Tuning a minibinder against GreA

The surface covered by this binder was a patch of strands, connecting loops and nearby helices, where greasy side chains sat among polar and charged ones. It belongs to the transcription elongation factor GreA from Candidatus Marinimicrobia.

Target sequence: MIYRKTFNLIREKIENIQKEIKQNSKDIKRAADFGDLKENAEYHAAKENQVLLHDKLQRYEQFLHNEIVEQSDIDTSKVSFGTKVTYHDGVRLVTVAVAGSAEYEMELYDNICTTQSPLARQILGKQKGDKVEVTLPGGQKTLVIKDICALE

Starting binder, 70 residues: SPSDARLERRFRANMRVFQVLFEGAEEEDVQELFREIRRYARRPGSRRELRRLIRKMKRHLFRFMVGDDQ

Computed backbone of the complex, before any changes:
Amino acid sequence: MIYRKTFNLIREKIENIQKEIKQNSKDIKRAADFGDLKENAEYHAAKENQVLLHDKLQRYEQFLHNEIVEQSDIDTSKVSFGTKVTYHDGVRLVTVAVAGSAEYEMELYDNICTTQSPLARQILGKQKGDKVEVTLPGGQKTLVIKDICALE
Amino acid sequence: SPSDARLERRFRANMRVFQVLFEGAEEEDVQELFREIRRYARRPGSRRELRRLIRKMKRHLFRFMVGDDQ
Repeated sequence: MIYRKTFNLIREKIENIQKEIKQNSKDIKRAADFGDLKENAEYHAAKENQVLLHDKLQRYEQFLHNEIVEQSDIDTSKVSFGTKVTYHDGVRLVTVAVAGSAEYEMELYDNICTTQSPLARQILGKQKGDKVEVTLPGGQKTLVIKDICALE
Repeated sequence: SPSDARLERRFRANMRVFQVLFEGAEEEDVQELFREIRRYARRPGSRRELRRLIRKMKRHLFRFMVGDDQ
């Protein structure tokens, strides 16, 4: 799942990466035409950069294969994609943003918990007031869901 | 200063989540990180050290809160 605004932002980023790839292809050709040791070093650097740009492009294109979620469709009756969740662990309150890998990549929210994560798999579908037994790195704990609202 | 205040808020926010999830963990690197955080709390160091502690906490948080498909 991906937010509409994140989808649009990633499409803009993809366009910029495609322009960078085109420019870098010209730089590769120019470096190859000089044929000395310095130009060989520039050629190899430009070739490496082309690989990195294509890898980034492929990764960003994969984000667009996610189902688009509209903000108006966020389900705040339960812990779900697009919710900001506050829970109590018996000692303190903690707030997390339940979102996707695209929102994480774009750094759109503080404390993102992705829906595929070990934490999210234990709290998805839980409701305000629920006592949730979770397995954490520190051991078994009971979390109490205190609030669920839409991410902005 | 405003940038110091932002950095301190980031530290506290990350520390709160990290404590909730990792308190009691037996891994040595996690236990050492808690010791480093407690030392910093008693004698605050540089902004560089604070950023380093934030980065270390975020590395552990990434595995549990973000995770990959696999």

The structures and binding outcomes here were all predictions, with no experimental measurements behind them.

At the start, the binder's helix 1 lay against the target's Y87, D89, R92 and V94 and reached the L136 to G138 loop. The end of its helix 3 met the target's Y104, T114, P118 and L119. Each round made one mutation in the parent sequence, meaning the best design so far.

Round 1. The predicted effect of G67N on binding was favorable. In the loop after helix 3, glycine had only grazed the target's S117, and asparagine did little more, brushing S117 and P118. The binder's neighboring D68, however, gained packing against Q116 and a salt bridge with R121. Asparagine is less flexible than glycine and may have steadied the tail. G67N joined the parent sequence.

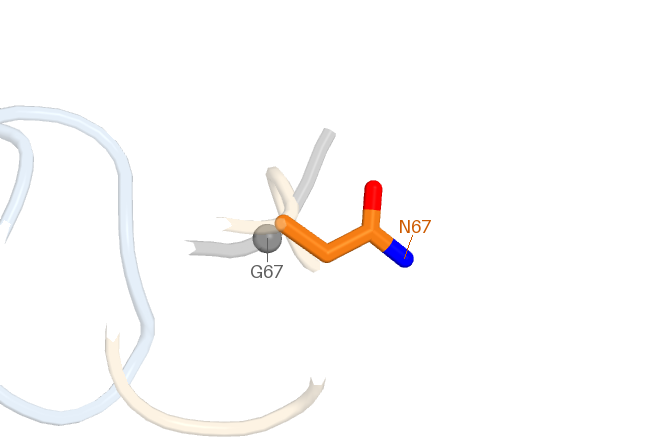
G67N with no target residue near enough to draw; close-ups show old side chains in gray, new ones in orange and target residues in blue. In every panel, a dashed line is a polar contact in that particular model; only those that persist from model to model count as bonds in the text.

Round 2. The predicted affinity conferred by M65Y trailed far behind the parent's. This helix 3 methionine had nestled against the target's V96, C113 and L119, while its backbone hydrogen-bonded to T114 and S117. With tyrosine, no reliable bound arrangement emerged. A space that suited a slim, flexible chain probably could not accept a rigid ring. Methionine stayed.

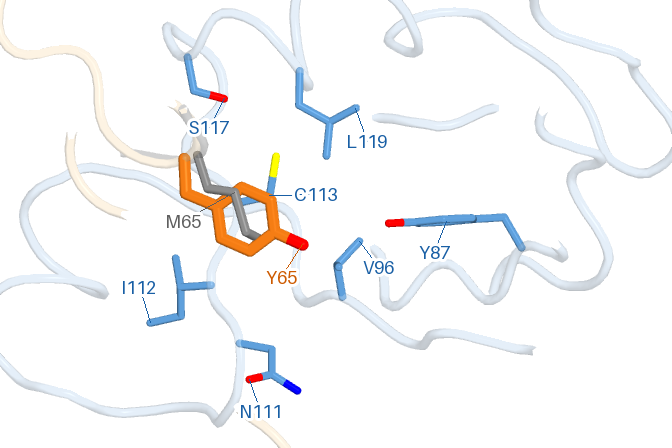
M65Y with target residues V96, C113, S117 and L119.

Round 3. With V20S, predicted affinity for the target improved greatly. Valine, in helix 1, had pressed against the target's D89, R92 and V94. Serine instead hydrogen-bonded to Y87 and D89, keeping the backbone bond to K141. Elsewhere, the binder's M65 picked up contact with N111, and its Q19 lost a hydrogen bond to R92. The likely benefit was that the target's polar groups now had a partner where valine had offered only carbon. V20S was carried forward.

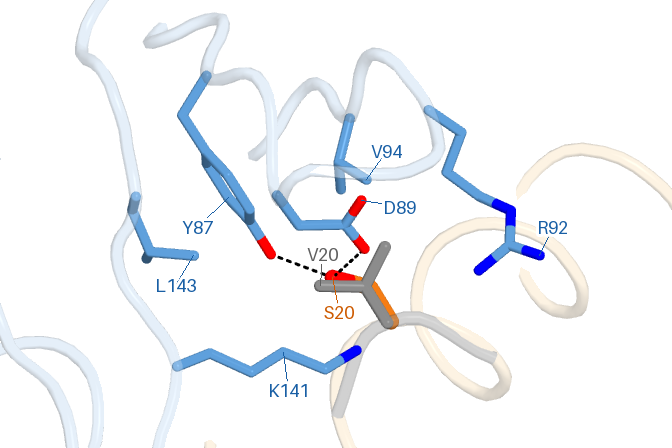
V20S with target residues Y87, D89, R92, V94 and K141.

Round 4. F64W yielded a binder predicted to grip the target about as firmly as the parent. Phenylalanine, in helix 3, had rested on the target's P118, L119, L136 and P137. The larger tryptophan traded side-chain contact with L119 for T135 but preserved the backbone hydrogen bond with L119. The binder's L21 shifted from L136 to P137, and its M65 lost touch with L119. The extra bulk seemed merely to reshuffle contacts, and F64 remained.

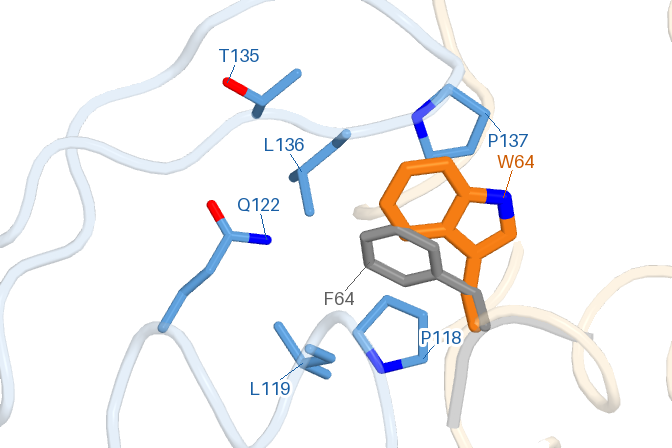
F64W with target residues P118, L119, T135, L136 and P137.

Round 5. The computed effect of F64V on binding was roughly neutral. Of phenylalanine's packing partners, valine kept only P137, but its backbone still bonded to L119 and added a bond to S117. The binder's A25 settled onto P137, while M65 and V66 lost packing on L119 and T114, respectively. Backbone placement apparently mattered more here than an aromatic ring. The parent was unchanged.

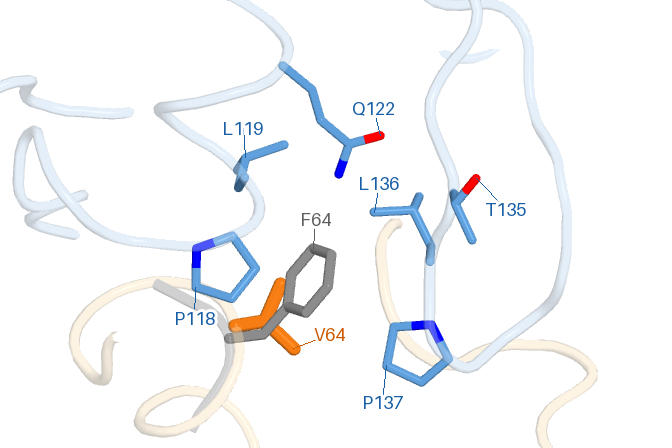
F64V with target residues P118, L119, L136 and P137.

Round 6. The modelled affinity conferred by A13E roughly equaled the parent's. Alanine's backbone, in helix 1, had hydrogen-bonded to the target's N111, which glutamate only skimmed. That bond appeared dispensable, and the new charge found no partner. A13E was set aside.

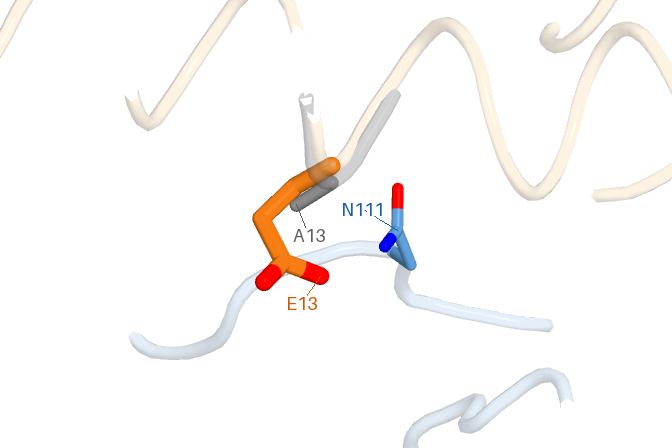
A13E with target residue N111.

Round 7. With R9K, predicted affinity was essentially maintained. Neither side chain made lasting contact with the target from this early position in helix 1, and the swap preserved the positive charge. Arginine was kept.

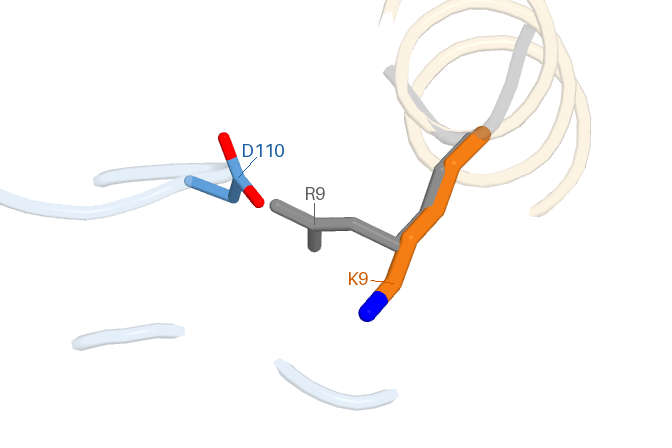
R9K with target residue D110.

Round 8. F62L gave a binder expected to hold the target about as tightly as the parent did. Leucine leaned on the target's Y104 from helix 3, just as phenylalanine had, suggesting that the contact did not require a second ring. The mutation was not adopted.

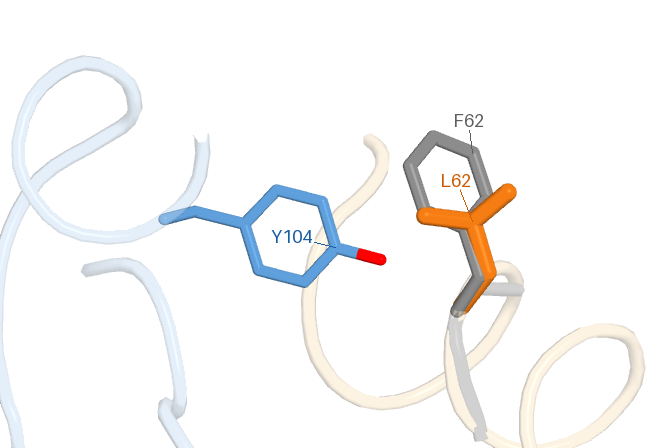
F62L with target residue Y104.

Round 9. The effect of E23W on binding was predicted to be about neutral. Glutamate, in the loop after helix 1, had formed a salt bridge with the target's R92. Tryptophan gave that up and only brushed G138 and K141. Salt bridges exposed to water often contribute little, which might explain the tolerance. E23 stayed.

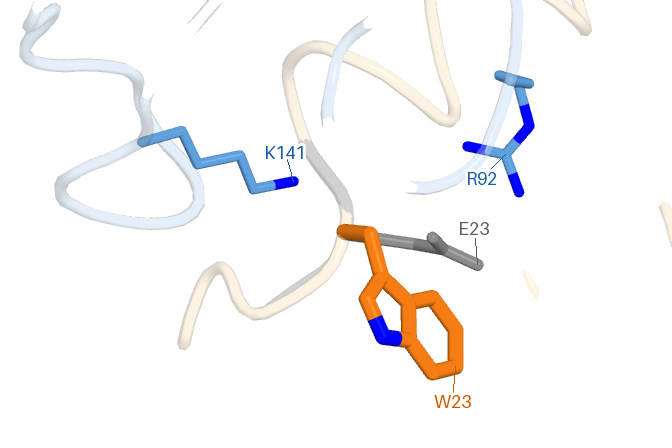
E23W with target residues R92 and K141.

Round 10. The computed affinity conferred by F62Y was on a par with the parent's. Tyrosine reproduced phenylalanine's packing against the target's Y104, and its hydroxyl added no hydrogen bond across the interface. Phenylalanine was retained.

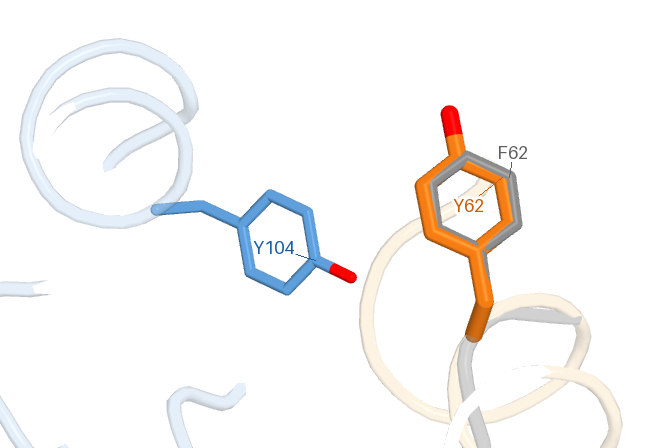
F62Y with target residue Y104.

Round 11. After N14R, modelled affinity held about steady. Asparagine, in helix 1, had made only glancing contact with the target's N111. Arginine did the same despite its length and charge, and was not kept.

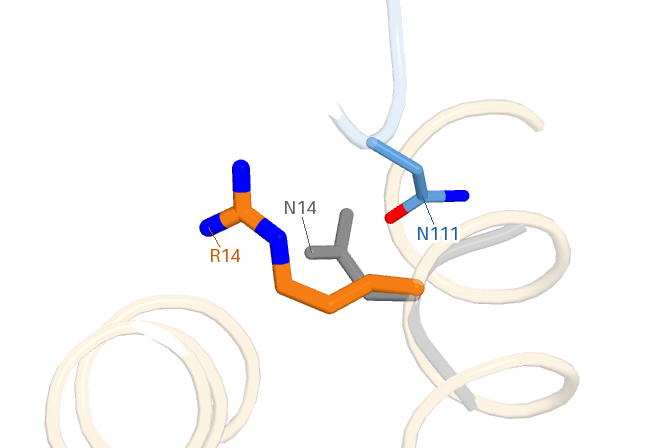
N14R with target residue N111.

Round 12. R9L produced a binder whose predicted grip was much like the parent's. Leucine, like arginine, had no stable contact with the target, so position 9 did not seem to need its charge. A salt bridge appeared far along the chain, between the binder's D69 and the target's R121, without evident benefit. The parent stood.

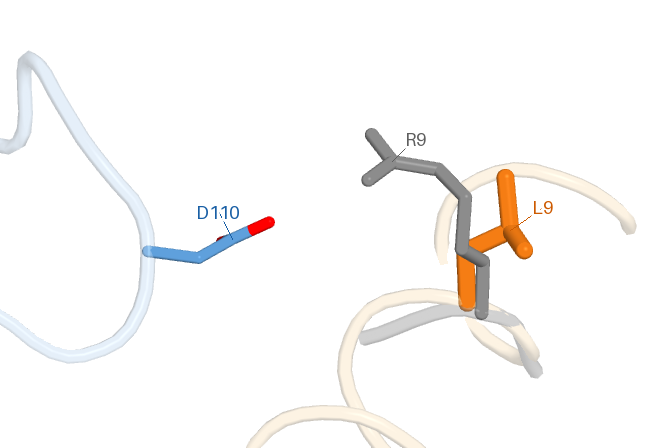
R9L with target residue D110.

Round 13. The modelled effect of N14A on binding was negligible. Alanine grazed the target's N111 as asparagine had. With both longer and shorter side chains tolerated, position 14 looked peripheral, and N14 remained.

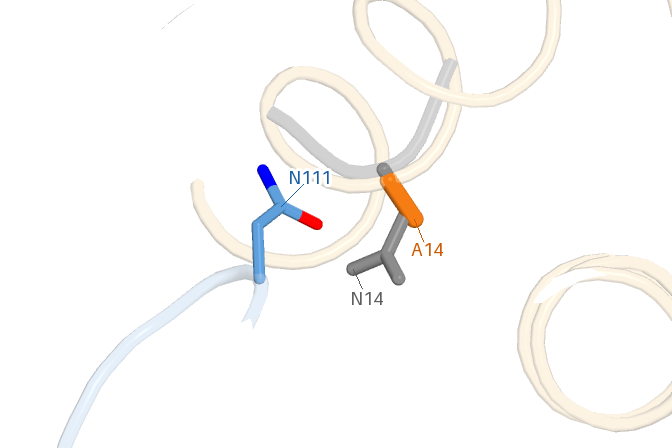
N14A with target residue N111.

Round 14. The predicted affinity conferred by F64P fell far below the parent's. Proline held none of phenylalanine's contacts, not even the backbone bond with the target's L119 that tryptophan and valine had preserved. Next door, the binder's M65 lost its packing on V96, N111 and C113. New bonds from the binder's R10 and N14 to the target's D110 did not compensate. Proline constrains the backbone and lacks an amide hydrogen, so it probably distorted the end of helix 3. It was discarded.

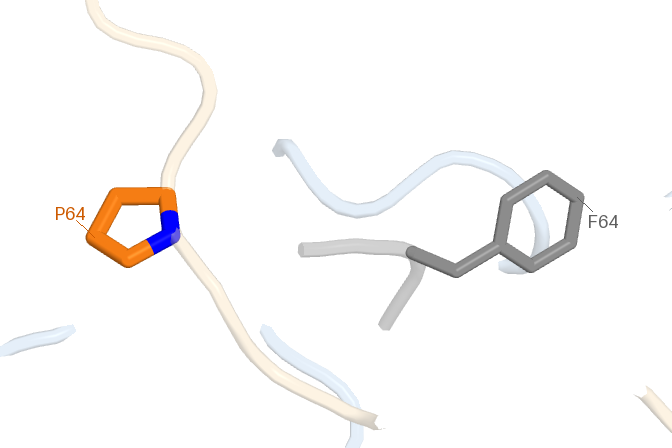
F64P, with the old binder laid onto the new pose and no target residue near enough to draw.

Round 15. With S20T, computed affinity stayed about level. Threonine kept serine's hydrogen bonds to the target's Y87, D89 and K141 and added packing against the first two. The binder's R16 and Q19 gained contacts, while L21 lost L119 and M65 lost V96. Since threonine is shaped like valine, the result pointed to the hydroxyl as the source of the round 3 gain. Serine stayed.

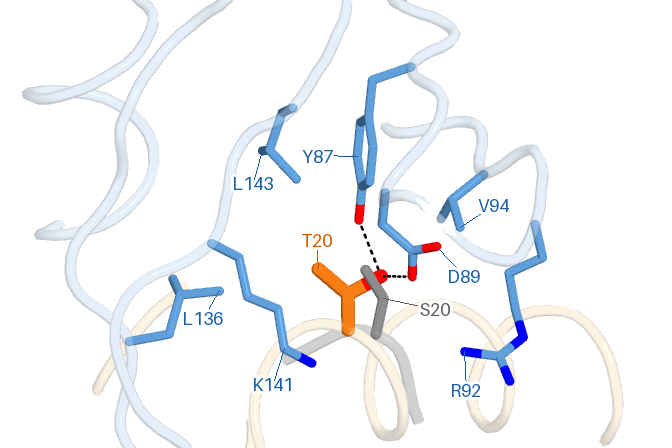
S20T with target residues Y87, D89, V94 and K141.

Round 16. A25L yielded a binder predicted to grip about as well as the parent. From the loop after helix 1, alanine had only skimmed the target's P137 and G138. Leucine made fuller contact with P137, but that patch at the rim may have been too small to matter. A25L was not carried forward.

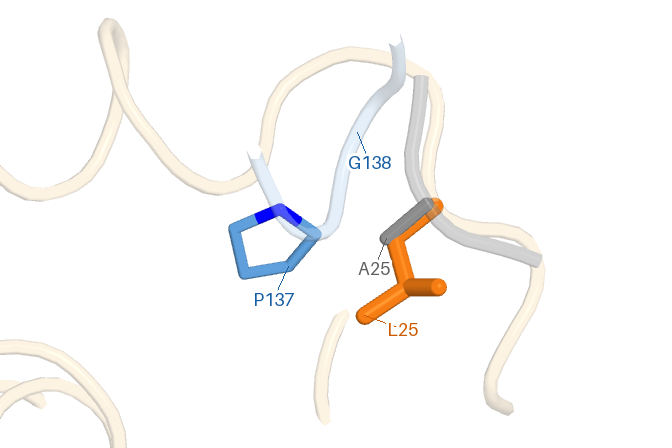
A25L with target residues P137 and G138.

Round 17. The predicted effect of S20Y on binding was strongly detrimental. Tyrosine lay against the target's Y87, D89 and V94 but made none of serine's hydrogen bonds, including the backbone one to K141. The binder's M65 also lost contact with N111. Tyrosine's hydroxyl sits at the end of a bulky ring, presumably too far out to stand in for that of serine or threonine. S20 was retained.

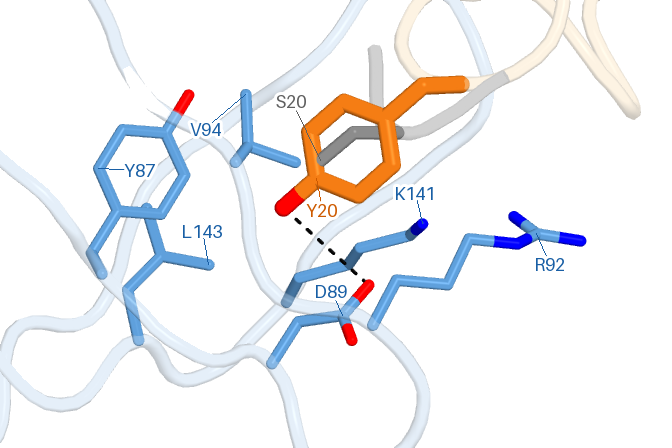
S20Y with target residues Y87, D89, V94 and K141.

The best design overall was V20S/G67N, with a confidently modelled interface and predicted binding far better than the starting binder's.

Final sequence: SPSDARLERRFRANMRVFQSLFEGAEEEDVQELFREIRRYARRPGSRRELRRLIRKMKRHLFRFMVNDDQ

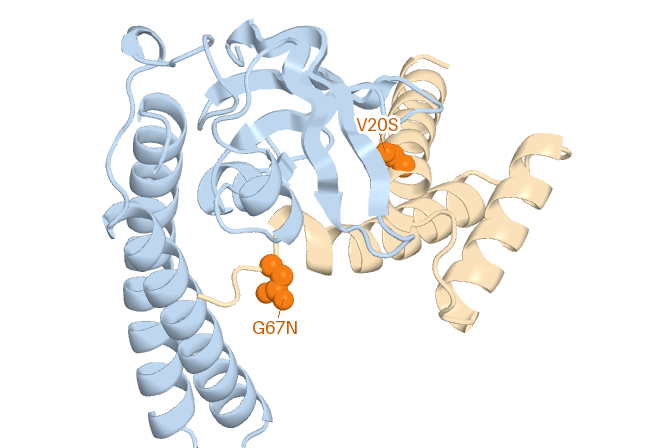
The final complex, with the target in pale blue, the binder in pale orange and the side chains changed by V20S/G67N as orange spheres.

Against this target, the predictions favored a small hydroxyl side chain, serine or threonine, at binder position 20, paired with the target's Y87 and D89. They also favored methionine at 65, tucked against V96, C113 and L119, and asparagine over glycine at 67. Position 64 accepted phenylalanine, tryptophan or valine, all of which kept the backbone bond with the target's L119. Position 62 took phenylalanine, leucine or tyrosine against Y104.

The binder's V17, L21, F22 and V66 supplied further hydrophobic packing, though they were never mutated. The changes tried at 9, 13, 14, 23 and 25 made little predicted difference. The choices to avoid, according to the predictions, were valine and especially tyrosine at 20, tyrosine at 65 and proline at 64.